# Mutations in a nanobody designed against a Micrococcaceae YceI family protein

Target, the YceI family protein: MTQLDPAYAGTWRFDPGHTRIGFNARHAMVTKVRGAFNEVEGTVHIDAEDMGKCSVEMTVKVASVDTRNADRDQHLRTNDFFDAPKYPNIVFRSTRIDQVDENSFIVNGELTIKETTREIAVPLEFTGVETDPFGNLRAGFEGSRRIDRREYGVSWNKALDSGGVLVSERVLLEFEISAIKDAKGGAGAA

Starting nanobody (both chains numbered sequentially, with no antibody scheme): QVQLQESGGGLVQAGGSLRLSCAASGIIYEDTIWAWYRQTPGKQRERIAIISITGRKNYVDSVKGRFTISRDDAKNTMYLQMNSLIPEDTAVYYCNLFDFNGHTVSQFWGRGTQVTVSS

All structures and binding effects described here were computed, and none was measured in an experiment.

## Step 1: I53Y and R56Y

In the binder's CDR2, Ile53 lay against target Pro123 and Arg145, and Arg56 formed a salt bridge with target Glu142. With both changed to tyrosine, predicted affinity fell sharply. No reliable binding mode emerged, so crowding at position 53 and the lost charge at 56 could only be suspected.

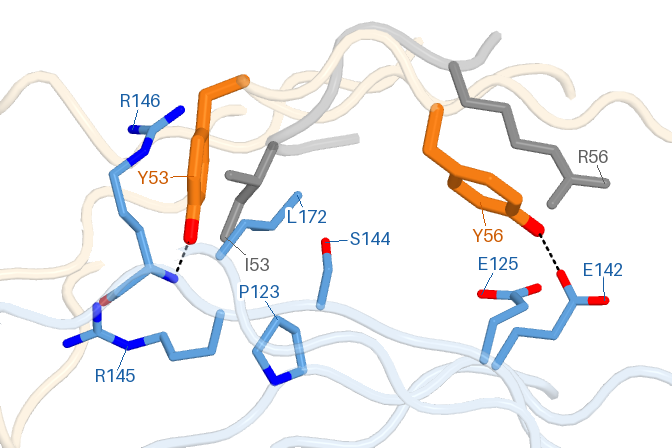
I53Y and R56Y near target Pro123, Glu142 and Arg145, with old side chains gray, new ones orange and target residues blue. Only one of the repeated predictions is pictured each time, with dashes for its possible hydrogen bonds; some don't hold up in repeat predictions, and the text doesn't count them.

## Step 2: F100L and N101L

Phe100 in CDR3 rested on target Ile106, Ala121, Pro123 and Arg145, while binder Asn101 only grazed Arg145. The two leucines lowered predicted affinity. Leu100 reached only Pro123 and Arg145, and Leu101 remained marginal. New hydrogen bonds from binder His103 and Thr104 apparently did not compensate for the reduced nonpolar coverage.

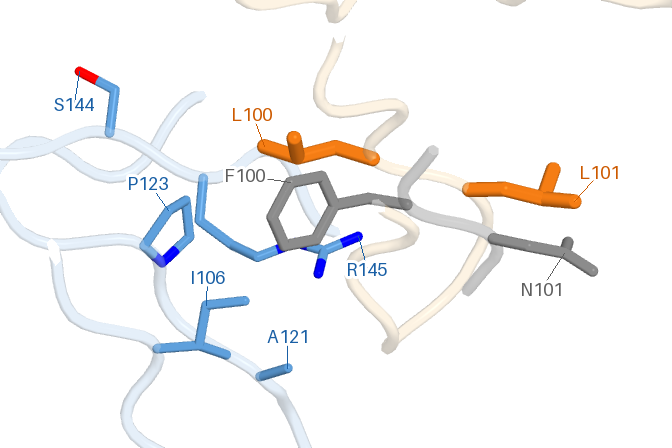
F100L and N101L with target Ile106, Ala121, Pro123 and Arg145.

## Step 3: I53V and V105N

These mutations shortened binder Ile53, which sat on target Pro123 and Arg145, and put a polar group in place of CDR3 Val105, which touched target Ala121. Predicted affinity dropped steeply. The nanobody docked differently, with both new residues scarcely reaching the target, perhaps because two hydrophobic contacts were weakened at once.

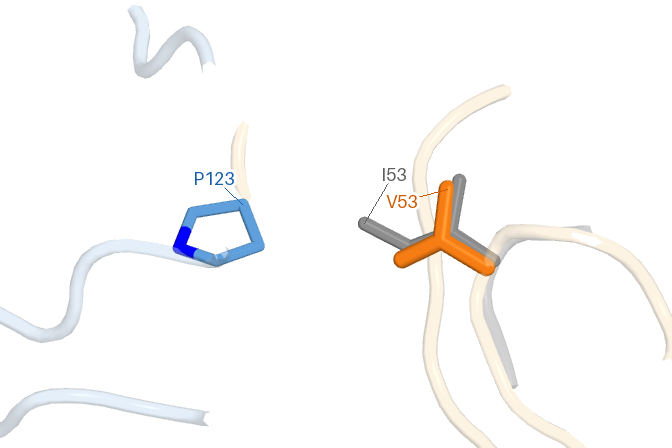
I53V beside target Pro123, with the old binder superimposed on the new pose.

## Step 4: N58R and D99Q

Neither Asn58 in CDR2 nor Asp99 in CDR3 had a persistent target contact. Predicted affinity rose on mutating them, and this variant became the working design. Arg58 lay against target Glu125 and paired with Glu142, a plausible benefit on an acidic patch, although Gln99, still without contacts, may have helped indirectly. Binder His103 gained contact with target Glu119, while Val105 lost its hold on Ala121.

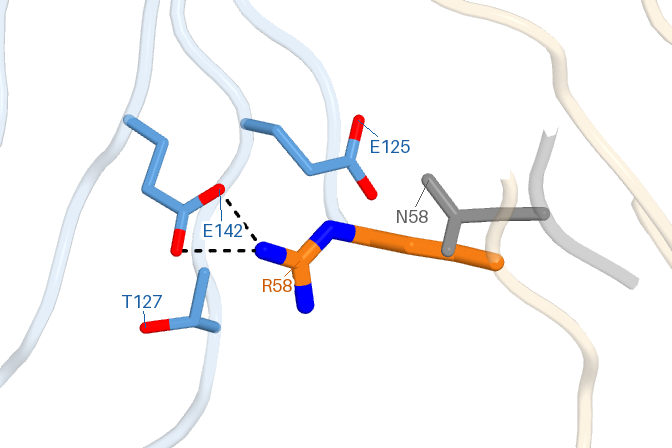
N58R with target Glu125, Thr127 and Glu142.

## Step 5: I50K, F98T and V105D

Binder Phe98 covered target Val100 and Ile106, whereas Ile50 only brushed target Glu125, and Val105 was barely in reach of Ile106 and Ala121. The triple mutation caused a large fall in predicted affinity. In an altered pose, Lys50 paired with target Asp101, but Thr98 and Asp105 made no lasting contact. Polar side chains probably suited the hydrophobic patch poorly.

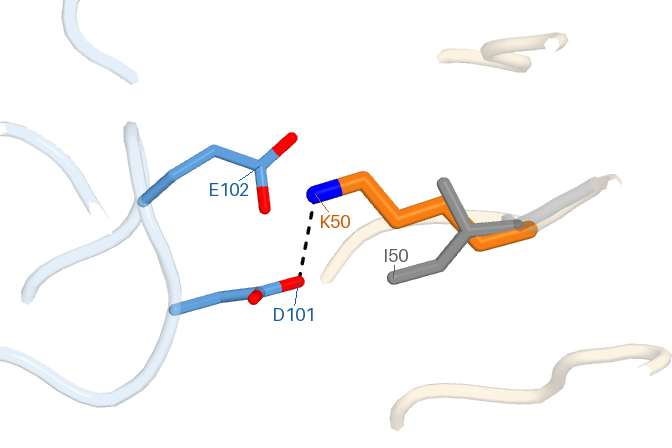
I50K near target Asp101 and Glu102, with the old binder superimposed on the new pose.

## Step 6: E30W and F100I

Glu30 in CDR1 formed salt bridges with target Arg146 and Arg170, and binder Phe100 contacted target Ile106, Pro123 and Arg145. Predicted affinity was far lower after both were replaced. The complex could not be modelled with confidence, leaving the effects of the lost charge and the lost phenyl ring unresolved.

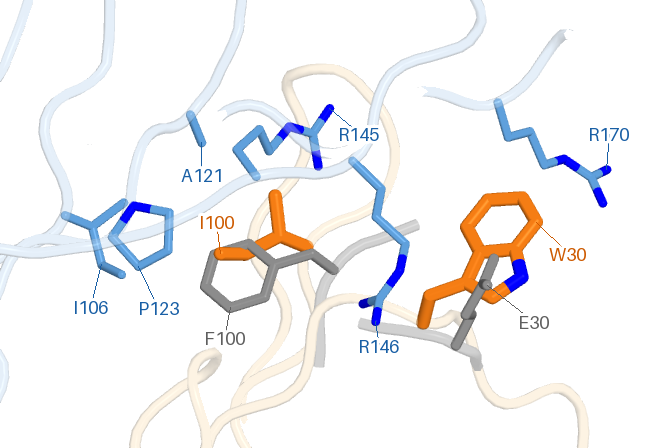
F100I and E30W with target Ile106, Pro123, Arg145, Arg146 and Arg170.

## Step 7: E30D, S52M and H103P

Binder Glu30 bridged target Arg146 and Arg170, Ser52 in CDR2 had no stable partner, and His103 in CDR3 touched target Glu119 and Ile120. Together the mutations raised predicted affinity, and all three entered the working design. Asp30 kept the Arg170 bridge, Pro103 stayed on Glu119, and Met52 reached target Glu125 and Glu142, while binder Thr54 slipped off target Leu172. Methionine may have filled unused space and proline may have stiffened the loop, but neither was tested alone.

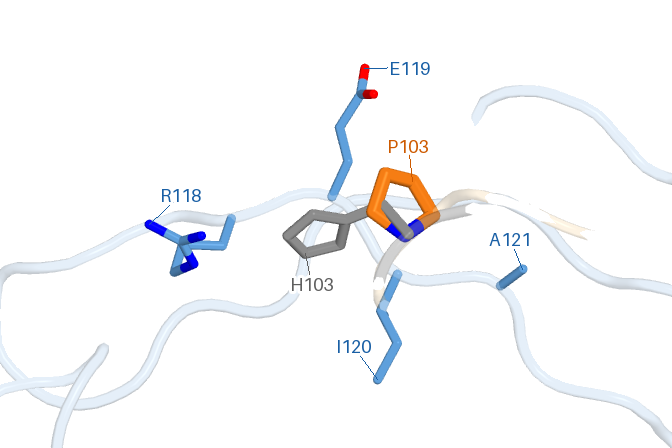
H103P with target Glu119, Ile120 and Ala121.

## Step 8: D31Y and R58S

Asp31 in CDR1 formed salt bridges with target Arg145 and Arg146 and a hydrogen bond to the Arg146 backbone; binder Arg58 leaned on target Thr127. A steep fall in predicted affinity followed their mutation. Without a dependable pose the cause was uncertain, though tyrosine may have been too bulky beside the two arginines.

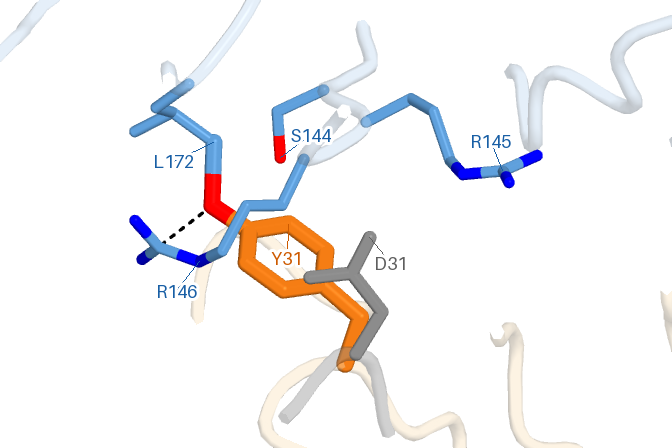
D31Y with target Ser144, Arg145 and Arg146.

## Step 9: I50S, F98V and G102D

Binder Ile50 skimmed target Glu125, Phe98 lay on target Val100, and the backbone of CDR3 Gly102 hydrogen-bonded to the target's Ala121 backbone and to Arg145. Predicted affinity fell heavily. Ser50 and Val98 made no steady contacts, while Asp102 touched target Ile120, bonded to the Ala121 backbone and paired with Arg145. That pairing apparently could not offset the losses, which included the bonds from framework Tyr37 and Arg47 to target Asp101 and the salt bridge from binder Asp31 to Arg146.

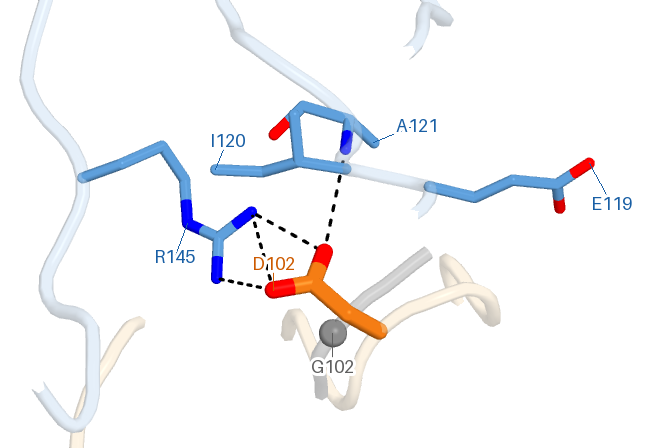
G102D with target Ile120, Ala121 and Arg145.

## Step 10: F100Y and V105L

This step added a hydroxyl to binder Phe100, which sat on target Ile106, Pro123 and Arg145, and enlarged Val105, which lightly touched target Ile106 and Ala121. The result was a sharp drop in predicted affinity. No credible pose was found; the site may have lacked room for either addition.

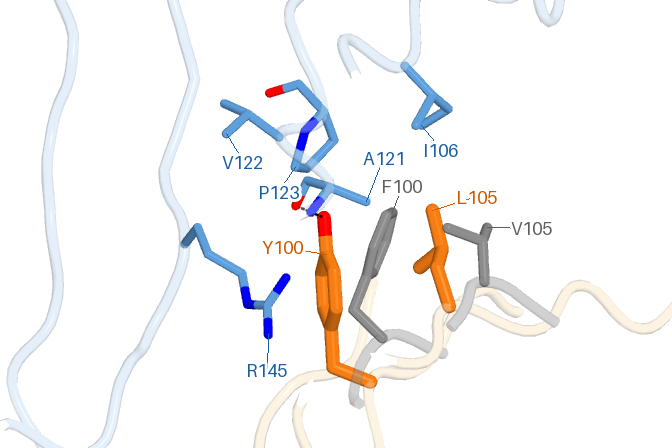
F100Y and V105L with target Ile106, Ala121, Pro123 and Arg145.

## Step 11: D31N and T54N

Binder Asp31 paired with target Arg145 and Arg146, while Thr54 in CDR2 only grazed target Ser144, Leu172 and Glu174. With asparagine at both positions, predicted affinity rose, and the pair was carried into the working design. Asn31 gave up the salt bridges but still lay against both arginines and bonded to the Arg146 backbone. Asn54 settled onto all three of its neighbours, hydrogen-bonding to Ser144 through its backbone and also to Glu174, which plausibly contributed to the gain. Binder Asp30 acquired a backbone bond to Arg146, and Arg47 lost its bridge to target Asp101.

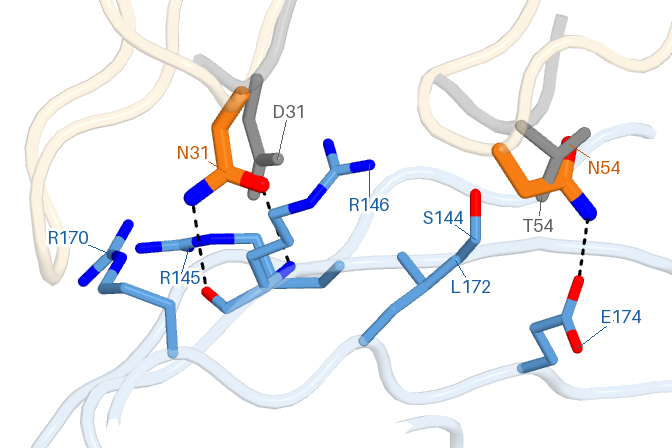
D31N and T54N with target Ser144, Arg145, Arg146, Leu172 and Glu174.

## Step 12: D30L, I50S and R58G

Binder Asp30 engaged target Arg146 and Arg170, Ile50 barely met target Glu125, and Arg58 touched target Thr127 and paired with Glu142. Predicted affinity was essentially unchanged, and the working design was retained. Leu30 lay against both arginines, while Ser50 and Gly58 had no lasting contacts. New backbone hydrogen bonds, from binder Ile53 to Arg146 and from Pro103 to target Asn108, may have compensated. Neither lost salt bridge appeared indispensable.

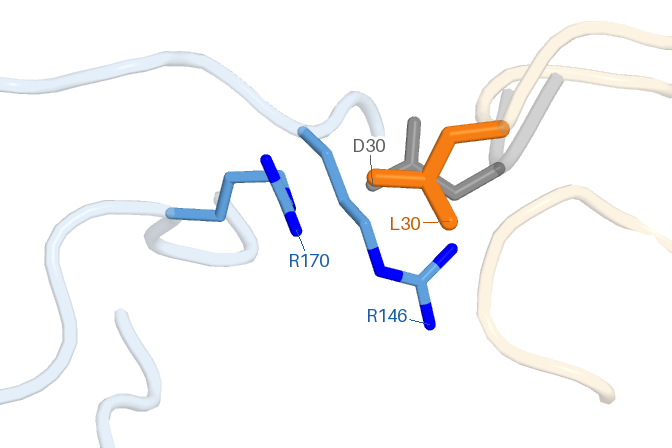
D30L with target Arg146 and Arg170.

## Step 13: N31R, R56K and R58W

Binder Asn31 sat against target Arg145 and Arg146, Arg56 bridged target Glu142 and Glu176, and Arg58 contacted Thr127 and Glu142. Replacing all three sent predicted affinity far down. The pose shifted, Arg31 bonded to the backbone of target Gly17, and Lys56 and Trp58 were disengaged. Repulsion between Arg31 and the target arginines was one possible cause.

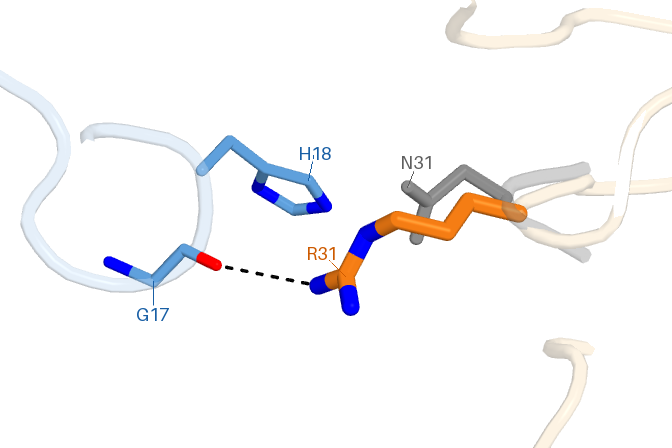
N31R near target Gly17 and His18, with the old binder superimposed on the new pose.

## Step 14: N31E, R58L and V105P

Binder Asn31 contacted target Arg145 and Arg146, Arg58 met Thr127 and Glu142, and Val105 rested on target Ile106. Predicted affinity fell with these mutations. Glu31 formed salt bridges with target Arg146 and Arg170, Leu58 touched Glu125, and Pro105 touched Ala121. The longer Glu31 may have displaced binder Asp30, which lost its Arg146 contacts; Asn54 also left target Leu172.

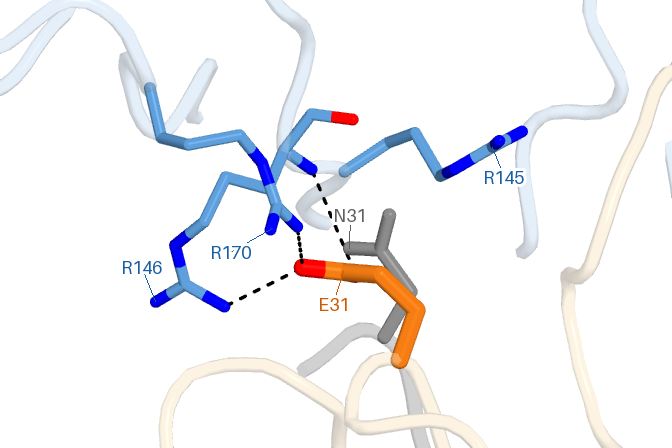
N31E with target Arg145, Arg146 and Arg170.

## Step 15: F98W and N101Q

Binder Phe98 covered target Val100 and Ile106, and binder Asn101 lay at the fringe of target Arg145. Enlarging both left predicted affinity about level, so neither mutation was adopted. Trp98 and Gln101 reproduced the old contacts, suggesting that either aromatic ring could serve at position 98.

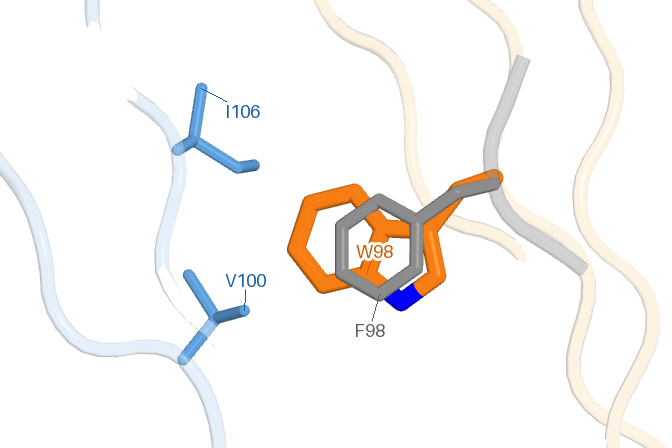
F98W with target Val100 and Ile106.

## Step 16: D30E and G102L

Binder Asp30 bonded to target Arg146 and Arg170, and Gly102 used its backbone to bond to target Ala121 and Arg145. The variant showed a fall in predicted affinity. Glu30 kept the Arg170 bridge but lost the backbone bond to Arg146. Leu102 lay on target Ile120 and Arg145 without either of glycine's hydrogen bonds, so a side chain there probably hindered the loop's close approach.

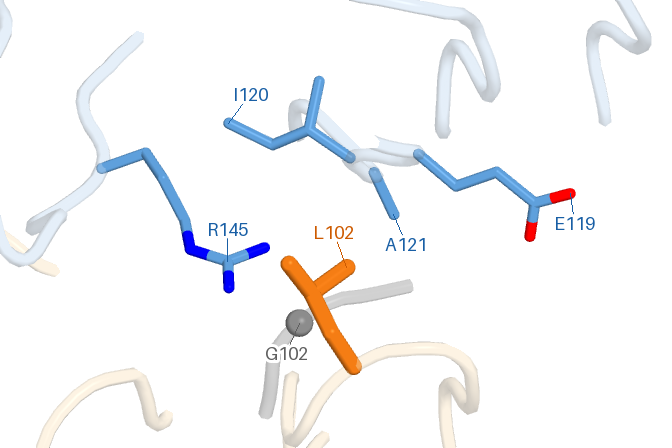
G102L with target Ile120, Ala121 and Arg145.

## Step 17: D30Q, M52H and G102F

Binder Asp30 engaged target Arg146 and Arg170, Met52 spanned target Glu125 and Glu142, and Gly102 bonded to Ala121 and Arg145. Predicted affinity fell markedly. Gln30 only hydrogen-bonded to Arg170, His52 reached only Glu125, and Phe102 touched target Ile120 without the backbone bonds. Binder Arg56 also lost its bridge to target Glu176. These losses probably added up.

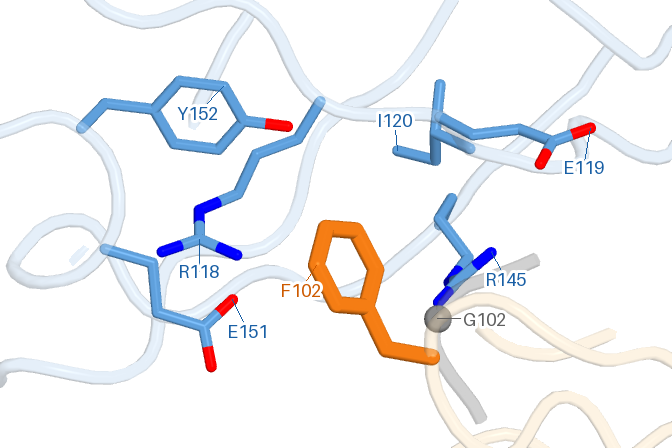
G102F with target Glu119, Ile120 and Arg145.

## The final design and what the target favors

The best design came from step 11 and carried E30D, D31N, S52M, T54N, N58R, D99Q and H103P. Its interface was modelled with confidence, and its predicted affinity was far above that of the starting nanobody.

Final sequence: QVQLQESGGGLVQAGGSLRLSCAASGIIYDNTIWAWYRQTPGKQRERIAIIMINGRKRYVDSVKGRFTISRDDAKNTMYLQMNSLIPEDTAVYYCNLFQFNGPTVSQFWGRGTQVTVSS

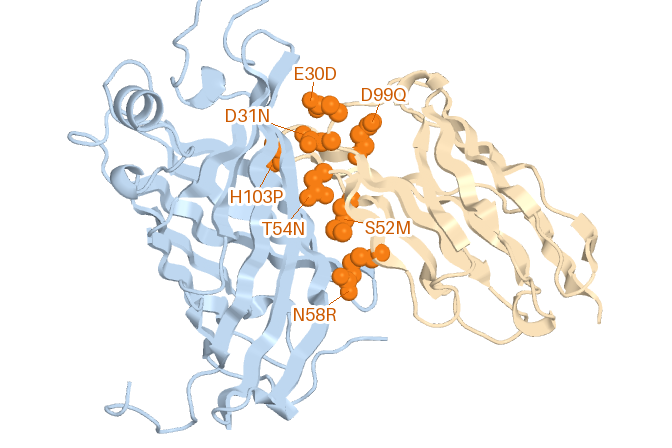
The final complex, with the target pale blue, the binder pale orange and side chains that differ from the start as orange spheres.

Because mutations were made in groups, the preferences at single positions remain inferences. Over the target's nonpolar strand surface (Val100, Ile106, Ala121 and Pro123), the predictions favored an aromatic residue at binder position 98, phenylalanine at 100, isoleucine at 53 and valine at 105. Glycine was preferred at 102, where its backbone bonded to target Ala121 and Arg145.

Near the target's acidic residues, they favored Met52, Asn54 and Arg56, with framework Tyr37 and Arg47 bonding to target Asp101 and Glu125, respectively. Binder Arg58 suited this region but could be dispensed with. Against target Arg145, Arg146 and Arg170, they favored a compact Asn31 beside Asp30, although leucine at 30 was tolerated.

The predictions argued against small residues at binder position 98, any of the tested replacements for Phe100, a side chain at 102, and long or bulky residues at 31. New salt bridges did not rescue variants that gave up close packing or backbone hydrogen bonds.